Design review of a minibinder against a Lactococcus acetyltransferase

Target, a Lactococcus acetyltransferase or one domain of it: MELKSERISIREFRADDVTDLYEILGDEKVMFYCEPAYSFEMTKAFLIEFCLGKRPVPAFALVLKTSGKVIGYLLFKSLDSKNEKLFELGWWINQKFWRQGFAYEACQLLINHAFTEKIADRIVSETIDQNRAKSLMEKLGMTKIELEKRQEKDNSGLLHDVIWYELKNK

Starting binder, 69 residues: SKTYSLANSPMMPSREVGRKMMRELRKLYRQGLSEEELRERAKEILKKYDFGELEIEAFLDRILRAVRQ

The predicted pose of the binder on its target:
Amino acid sequence: MELKSERISIREFRADDVTDLYEILGDEKVMFYCEPAYSFEMTKAFLIEFCLGKRPVPAFALVLKTSGKVIGYLLFKSLDSKNEKLFELGWWINQKFWRQGFAYEACQLLINHAFTEKIADRIVSETIDQNRAKSLMEKLGMTKIELEKRQEKDNSGLLHDVIWYELKNK
Amino acid sequence: SKTYSLANSPMMPSREVGRKMMRELRKLYRQGLSEEELRERAKEILKKYDFGELEIEAFLDRILRAVRQ
Repeated sequence: MELKSERISIREFRADDVTDLYEILGDEKVMFYCEPAYSFEMTKAFLIEFCLGKRPVPAFALVLKTSGKVIGYLLFKSLDSKNEKLFELGWWINQKFWRQGFAYEACQLLINHAFTEKIADRIVSETIDQNRAKSLMEKLGMTKIELEKRQEKDNSGLLHDVIWYELKNK
Repeated sequence: SKTYSLANSPMMPSREVGRKMMRELRKLYRQGLSEEELRERAKEILKKYDFGELEIEAFLDRILRAVRQ
């Protein structure tokens, strides 16, 4: 249950991750395309109830190996599907660690594990951030499957198309 | 006007589930209940969508603000 590469590891969350997680989910720029940034109390409640409390485990800590700091939140949640093991993938990276390839490394590590171990048949992601997230999904080899004309707002109120991507296990 | 959506939230499993929950909450809001009744029944809806007690306490006010807008 702990995945490792040269710079990072991916593991389940722990109760003492709250401060590092707050640095991510409490950041307005990190959360811009999702929802308003969390307060510390919201982050603590979320860590306890969702990250630690839900089964199967829906989310994982992205840890920088050199410092032990949690620098990312990775959603990897089973979606109920009758005929396949379908998962949703999402990522939120601490702003200080952007543009260093961490999102790509983490997603690749998680996807490779899930496919090799037959955990997932298909992985989906959605985004309204057409610049950064779309680029990453394409770099991971994901294929666009849907454009939703029902637009979603970012935290400034600007409407965006919703783009769905998928990756299938071969 | 600012709009708050749980559809792309780290806590929701998918945008579809988040939208469904918000539709139920808006339907409840449109019934014109007292503030106390709205909060009580909104908590029941959040529990239906698998929110824990600490999450309900921390997030309810923000969620209801989004519902009212």

All structures and binding effects described here were computed, and none is an experimental finding.

D50H/F59M: predicted binding deteriorated sharply versus the reference, meaning the best design so far, here the starting binder. Binder Asp50, in a loop, had formed a salt bridge and a backbone hydrogen bond with target Lys54, while Phe59 in helix 3 had rested against target Tyr38 and Met42. The variant could not be placed reliably on the target. Losing either the charge or the aromatic ring might have been responsible.

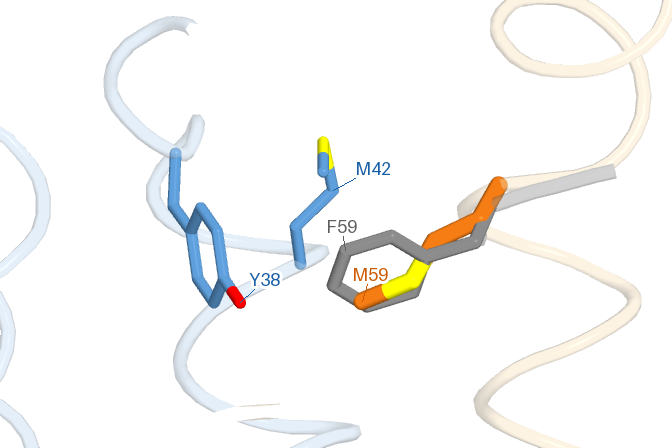
F59M near target Tyr38 and Met42, with the old side chain gray, the new one orange and target residues blue. In every panel, a dashed line is a polar contact in that particular model; the text goes by what most predictions agree on, which may be fewer bonds.

Introducing E55M raised predicted binding. Binder Glu55, in helix 3, had lain against target Ala45 and Glu49. Met55 kept both, reached target Phe46 and added a backbone hydrogen bond to Glu49. The pose shifted, giving binder Met12 and Gly52 backbone hydrogen bonds to target Lys77 and Glu49, respectively, while Pro10 left target Met31 and Tyr73. Replacing an acid beside another acid with a flexible hydrophobic chain probably eased repulsion and improved packing. This variant became the reference.

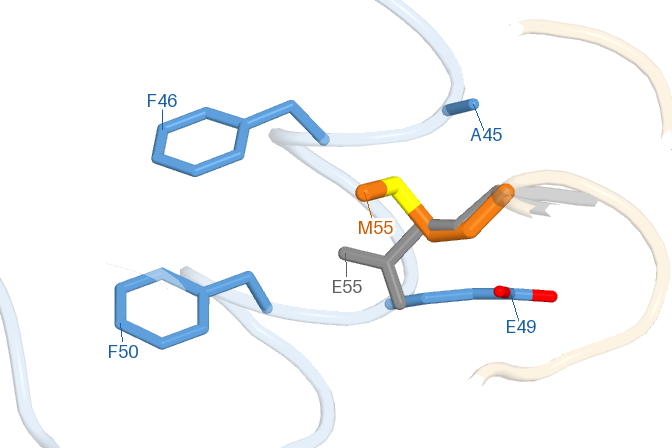
E55M with target Ala45, Phe46, Glu49 and Phe50.

For K2R/A58D, modeled binding worsened. The pose shifted, and binder position 2, in the N-terminal loop, traded contact with target Arg132 for a salt bridge to Glu28. In helix 3, Ala58 had touched target Met42, and Asp58 also lay against Glu41. A carboxylate between a hydrophobic residue and another acid was a plausible cost, though the mutations were not separated.

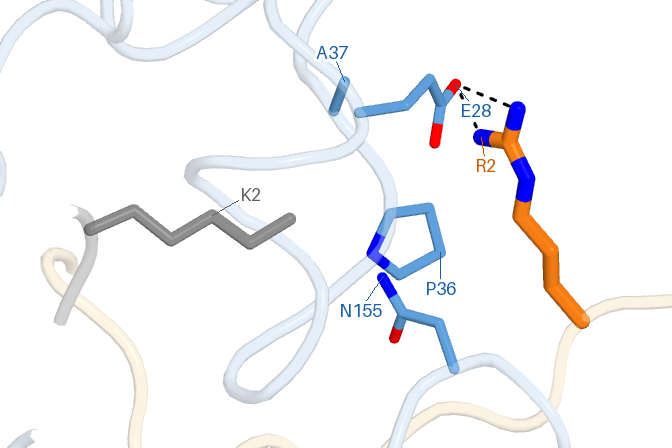
K2R with target Glu28, Pro36, Ala37 and Asn155, the old binder laid onto the new pose.

Predicted affinity for the K2R/T3N variant stayed about the same. Binder Lys2 had touched target Arg132 and Thr3 had grazed Ala133, whereas neither replacement held a steady contact. The tip of the binder apparently contributed little. Arg2 being tolerated here also pointed toward Asp58 as the liability in the previous trial. The reference was retained.

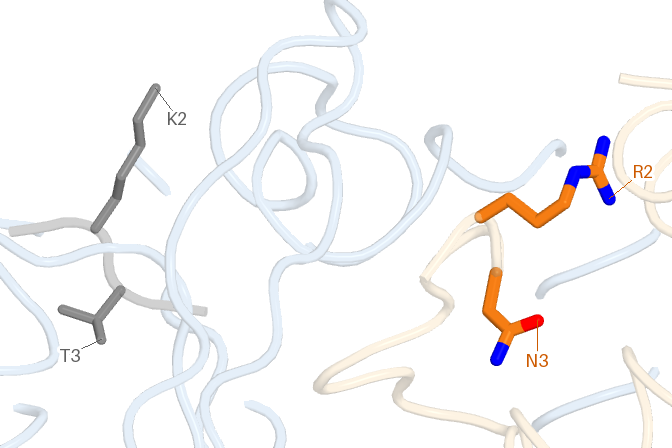
K2R/T3N, the old binder laid onto the new pose, with no target residue close enough to draw.

The modeled complex suggested that G52H greatly loosened binding. Binder Gly52, in the loop just before helix 3, had made a backbone hydrogen bond to target Glu49. With histidine there, no dependable pose emerged. Glycine can adopt backbone angles that strain other residues and takes up minimal space, and either property may have let this turn approach the target.

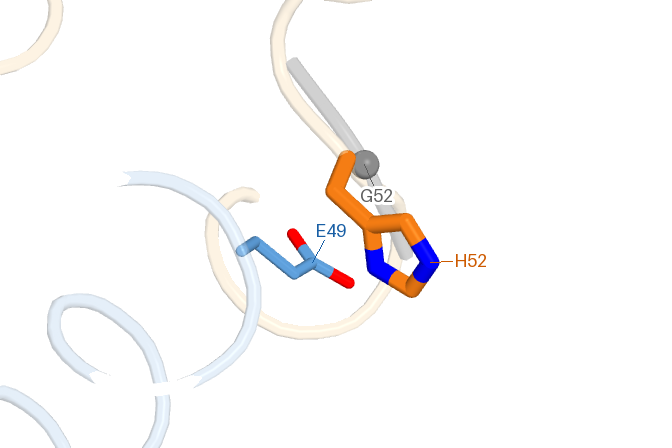
G52H near target Glu49, the variant laid onto the earlier design's pose.

T3Y: predicted binding held steady versus the reference. Binder Thr3 had only brushed target Ala133, and Tyr3 found no lasting partner. A larger aromatic surface seemed to offer nothing on this loosely engaged stretch, and the mutation was not kept.

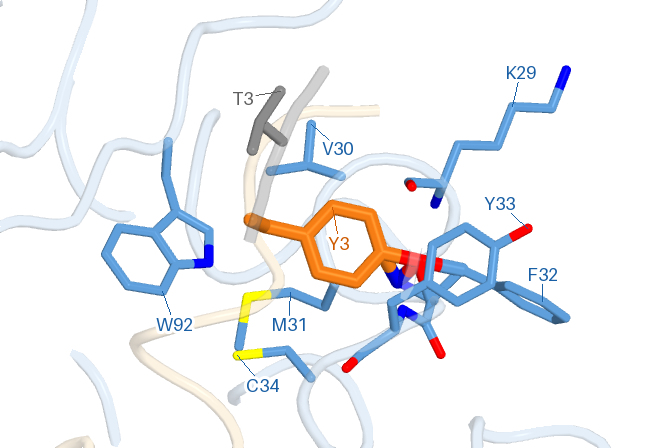
T3Y with target Lys29 through Cys34 and Trp92, the old binder laid onto the new pose.

Introducing S5D/R62Y raised predicted binding. Binder Ser5 had skimmed target Trp92 and Glu126, and Asp5 made no steady contact. In helix 3, Arg62 had hydrogen bonded to the backbone of target Pro36 and Ala37 and lain against Pro36 and Met42. Tyr62 gave up the Ala37 bond but kept the rest, adding a hydrogen bond to Glu35 and packing with Tyr38. As the pose shifted, binder Phe59 reached target Phe46 and Arg15 reached Trp164. A ring bearing a hydroxyl plausibly suited this partly hydrophobic, partly polar patch, although its effect was not isolated. Both mutations entered the reference.

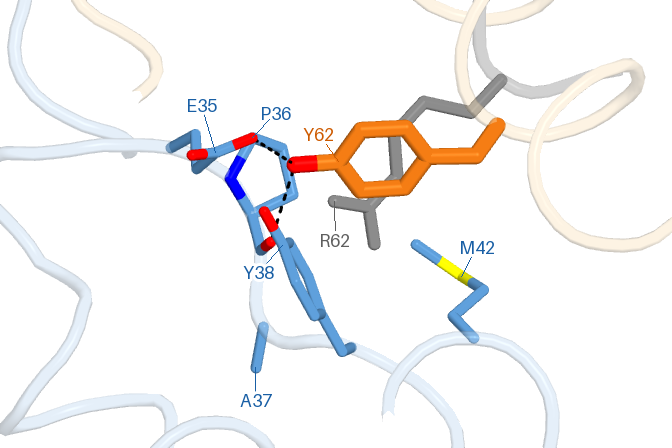
R62Y with target Glu35, Pro36, Ala37, Tyr38 and Met42.

With D50G/Y62H, modeled binding worsened. Binder Gly50 preserved the backbone hydrogen bond to target Lys54 but could not form the salt bridge. His62 still bonded to target Glu35 and lay against Pro36, Tyr38 and Met42, but lost the bond to the Pro36 backbone. The missing charge, a floppier loop or the shorter ring could each have contributed.

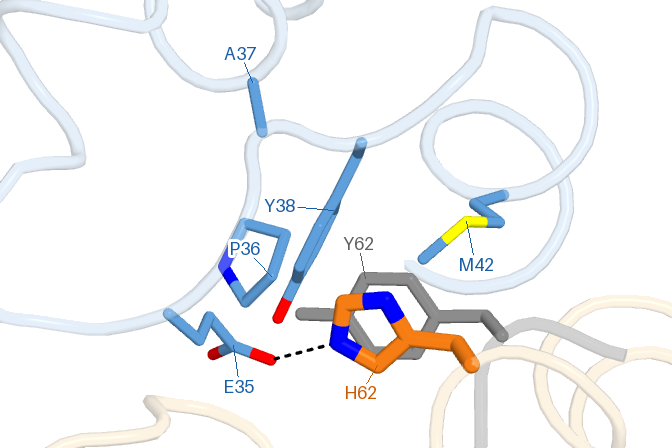
Y62H with target Glu35, Pro36, Ala37, Tyr38 and Met42.

Predicted affinity for the S9R/P10K variant was essentially unchanged. In the binder's N-terminal loop, Ser9 had hydrogen bonded to target Glu35, and Pro10 had sat against Leu75 and Trp92 with a backbone bond to Lys77. Both replacements made only glancing contacts. In the shifted pose, however, binder Met11 met target Tyr38 and Arg19 formed a salt bridge with Glu152, which may have offset the losses. The reference stood.

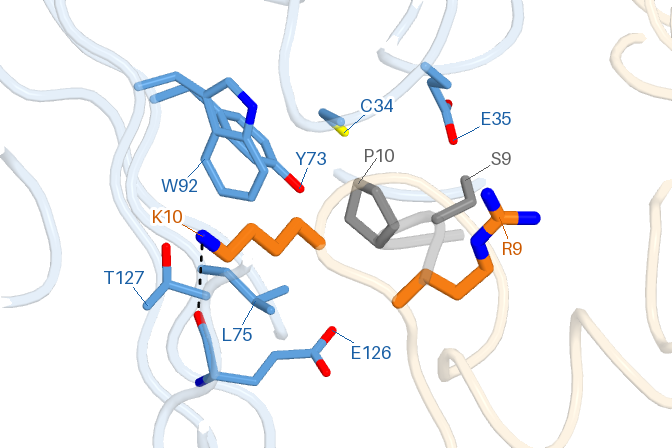
S9R/P10K with target residues including Cys34, Glu35, Leu75, Trp92 and Glu126.

The modeled complex suggested that R15K/E53V did not appreciably change binding. Binder Arg15, in helix 1, had formed salt bridges with target Glu126, Glu148 and Glu152 and rested on Trp164. Lys15 kept all but the Glu148 bridge. At the start of helix 3, Val53 made the same backbone hydrogen bond to target Glu49 as Glu53 had. Each replacement seemed to preserve what mattered, a long cation in one case and the backbone in the other. Neither was carried forward.

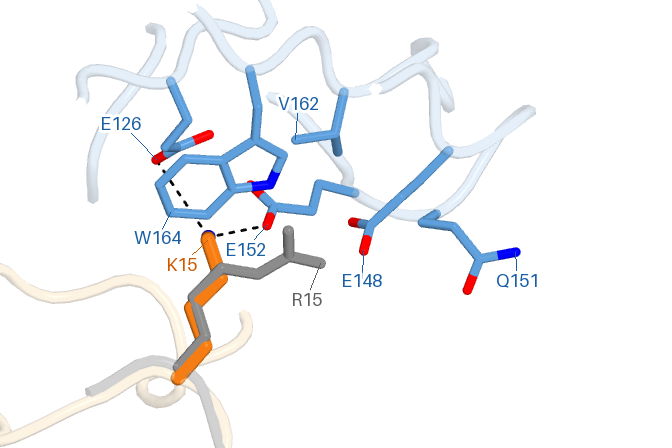
R15K with target residues including Glu126, Glu148, Glu152 and Trp164.

L6D/R15L: predicted binding deteriorated versus the reference. Binder Leu6 had made only light contact with target Glu35, and Asp6 held none steadily. Leu15 lost the arginine's salt bridges and its contact with target Trp164, and the binder took a different pose. Removing the cation from an acidic cluster was the likelier cause, though an added acid near Glu35 may also have hurt.

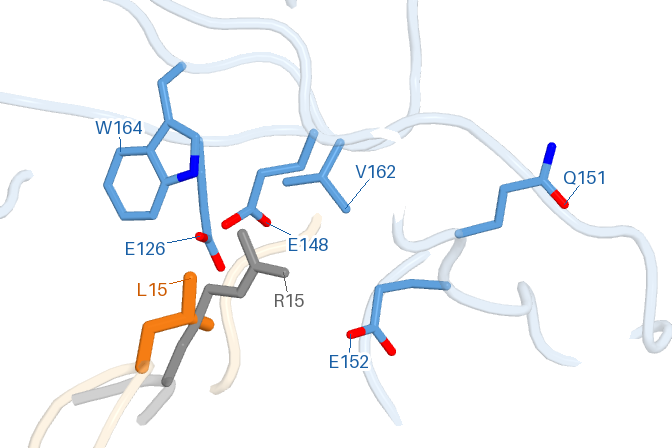
R15L with target residues including Glu126, Glu148, Glu152 and Trp164.

Introducing L54Y lowered predicted binding. Binder Leu54, in helix 3, had fitted against Ala45, Ile48 and Glu49 on a target helix. Tyr54 kept the backbone bond to Glu49 but exchanged packing on that residue for Lys44, and binder Phe59 lost touch with target Phe46. The larger ring may have unseated helix 3 from its close fit.

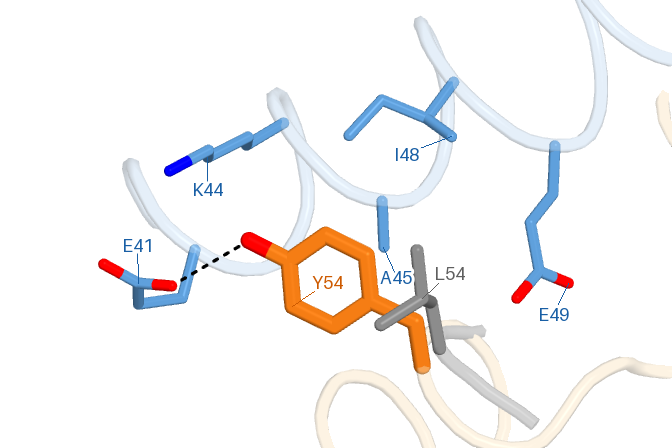
L54Y with target Glu41, Lys44, Ala45, Ile48 and Glu49.

For F59L, modeled binding worsened. Binder Phe59 had spanned target Tyr38, Met42 and Phe46, whereas Leu59 reached only Met42. Binder Met55 also lost its packing against target Glu49, and Arg15 left Trp164. Hydrophobicity alone appeared insufficient here, probably because a broad ring was needed to reach the target's aromatic side chains.

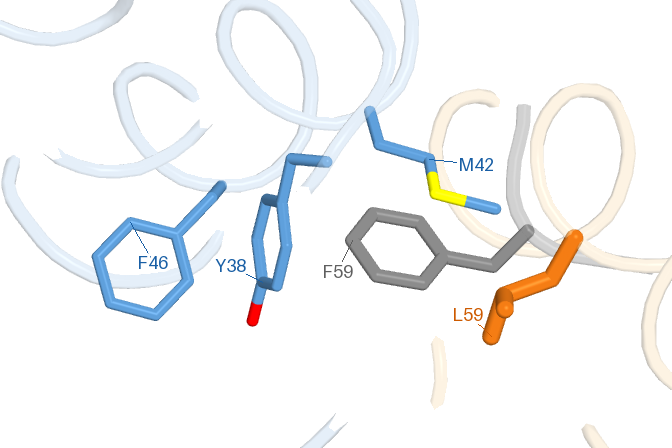
F59L with target Tyr38, Met42 and Phe46.

Predicted affinity for the M55E/Y62R variant went down steeply. These mutations restored the binder's starting residues. Glu55 lost target Phe46 and the backbone bond to Glu49, while Arg62 regained the Ala37 backbone but lost Glu35 and Tyr38. Binder Gly52 and Phe59 also let go of target Glu49 and Phe46, respectively. Since Asp5 remained, the result supported Met55 and Tyr62 together as the main source of the earlier gains.

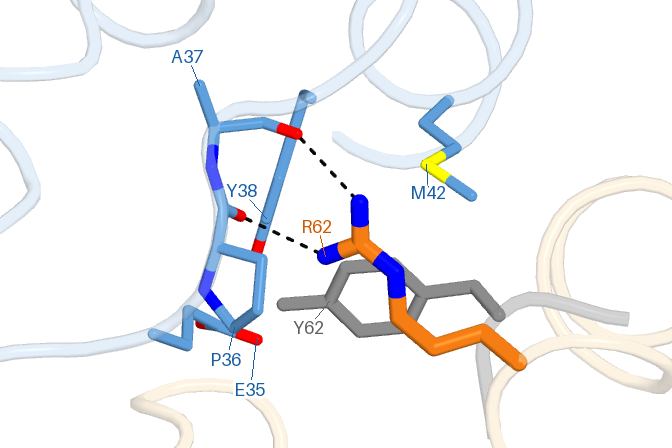
Y62R with target Glu35, Pro36, Ala37, Tyr38 and Met42.

The modeled complex suggested that R15N/A58L loosened binding. Binder Asn15 still touched target Trp164 but could form no salt bridges. Leu58 added target Glu41 to the Met42 contact that alanine had made. The outcome fitted a need for positive charge at position 15, but crowding at position 58 could not be excluded.

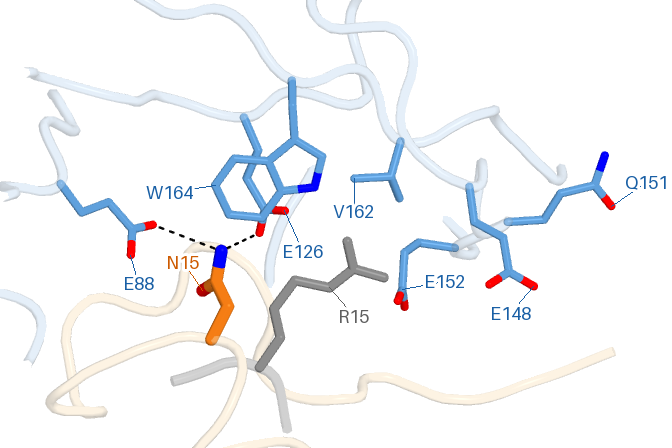
R15N with target residues including Glu88, Glu126, Glu148, Glu152 and Trp164.

K2L/L54N: predicted binding deteriorated versus the reference. Binder Lys2 had by then acquired a backbone hydrogen bond to target Lys153, whereas Leu2 merely grazed Glu152. Asn54 stayed with target Glu49 but lost Ala45 and Ile48, and binder Phe59 again parted from target Phe46. Given the earlier tolerance at the N-terminus, the lost hydrophobic packing at position 54 seemed the likelier explanation.

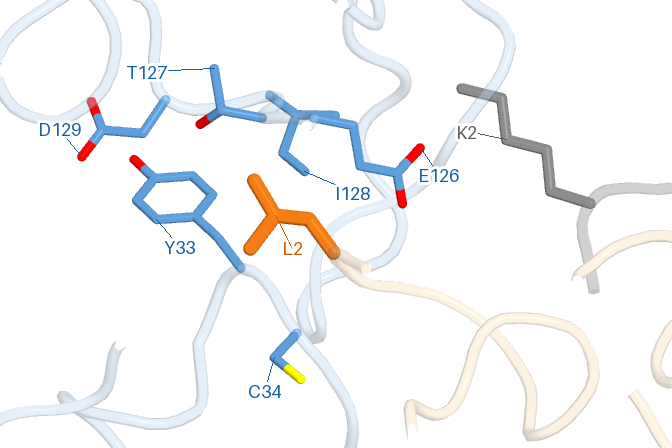
K2L with target Tyr33, Cys34 and Glu126 through Asp129, the old binder laid onto the new pose.

Introducing M12F/F59W raised predicted binding. Binder Phe12 simply kept the backbone bond that Met12 had made to target Lys77. Trp59 retained the packing against target Tyr38, Met42 and Phe46 and added a hydrogen bond to the Met42 backbone, as an indole NH can and a phenyl ring cannot. Binder Tyr4 left target Pro36 and gained Tyr33 and Glu152, and Thr3 met Asn155, while the salt bridges from binder Arg15 to target Glu152 and binder Asp50 to target Lys54 disappeared. Tryptophan offered the more evident explanation, but the mutations were tested together, and both joined the reference.

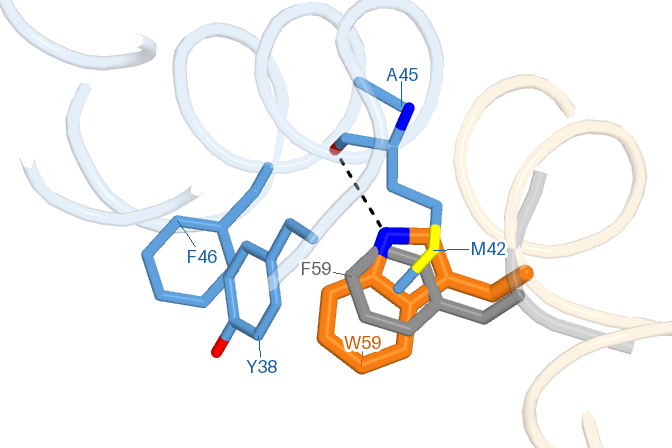
F59W with target Tyr38, Met42, Ala45 and Phe46.

With N8V, modeled binding worsened. Binder Asn8 had lain against target Arg150 and hydrogen bonded to Glu152, and Val8 did neither. Binder Thr3 and Tyr4 also lost their hold on target Asn155, and Tyr4 left Glu152. The return of the binder's Asp50 salt bridge did not make up for this. The amide probably helped pin the N-terminal loop against a charged surface poorly suited to valine.

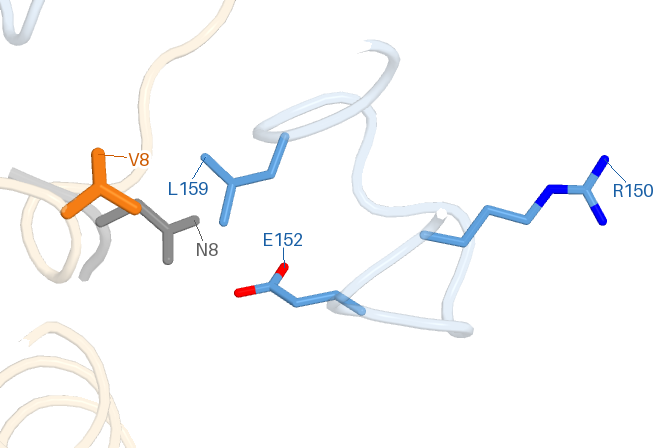
N8V with target Arg150, Glu152 and Leu159.

Predicted affinity for the W59Y variant went down. Binder Tyr59 kept its packing with target Tyr38 and Met42 but lost Phe46 and the hydrogen bond to the Met42 backbone. Binder Tyr4 moved off target Tyr33, Cys34 and Glu35, and new salt bridges from binder Arg15 and Arg19 to target Glu152 did not compensate. With Phe12 unchanged, this showed a preference for tryptophan over tyrosine, likely owing to its larger ring and well-placed donor.

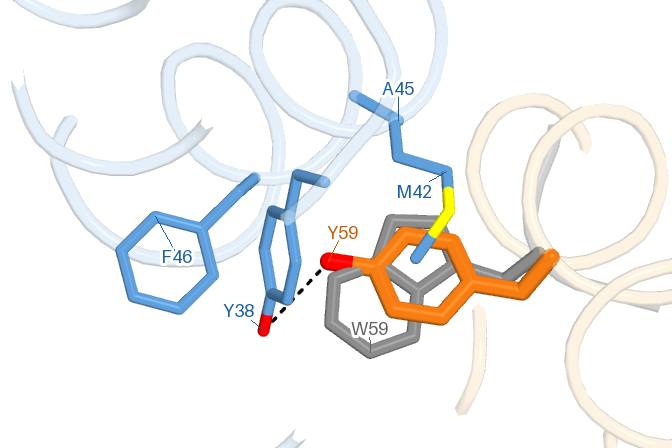
W59Y with target Tyr38, Met42, Ala45 and Phe46.

The best design overall carried S5D/M12F/E55M/F59W/R62Y. It was predicted to bind far better than the starting binder, with a confidently modeled interface.

Final binder: SKTYDLANSPMFPSREVGRKMMRELRKLYRQGLSEEELRERAKEILKKYDFGELMIEAWLDYILRAVRQ

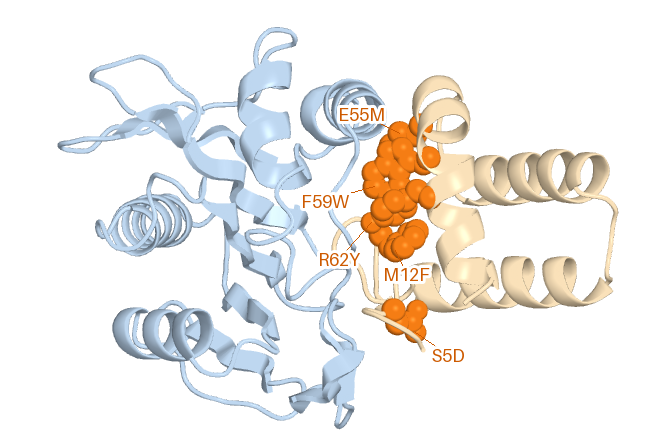
The whole final complex, with the target pale blue, the binder pale orange and side chains that differ from the start as orange spheres.

The predictions favored a binder whose helix 3 laid a hydrophobic face along target Pro36, Tyr38, Met42, Ala45, Phe46 and Ile48. That meant leucine at binder position 54, methionine at 55, tryptophan at 59 and, on evidence from paired mutations, tyrosine at 62. Contact between position 59 and target Phe46 was repeatedly lost in variants predicted to bind less well. Gly52 was favored in the turn against target Glu49. Elsewhere, the models preferred arginine or lysine at binder position 15, facing the acidic cluster around target Glu126, and asparagine at position 8, bonding to target Glu152. Alanine at 58 and aspartate at 50 were the safer choices, although neither was varied alone.

The changes to avoid, by these predictions, were a bulky residue at binder position 52, tyrosine or asparagine at 54, an acid at 55 or probably 58, a smaller side chain at 59, valine at 8 and loss of the charge at 15. Positions 2, 3, 9, 10 and 53 tolerated some substitutions without benefit, and Asp5 and Phe12 were carried along with no demonstrated contribution of their own.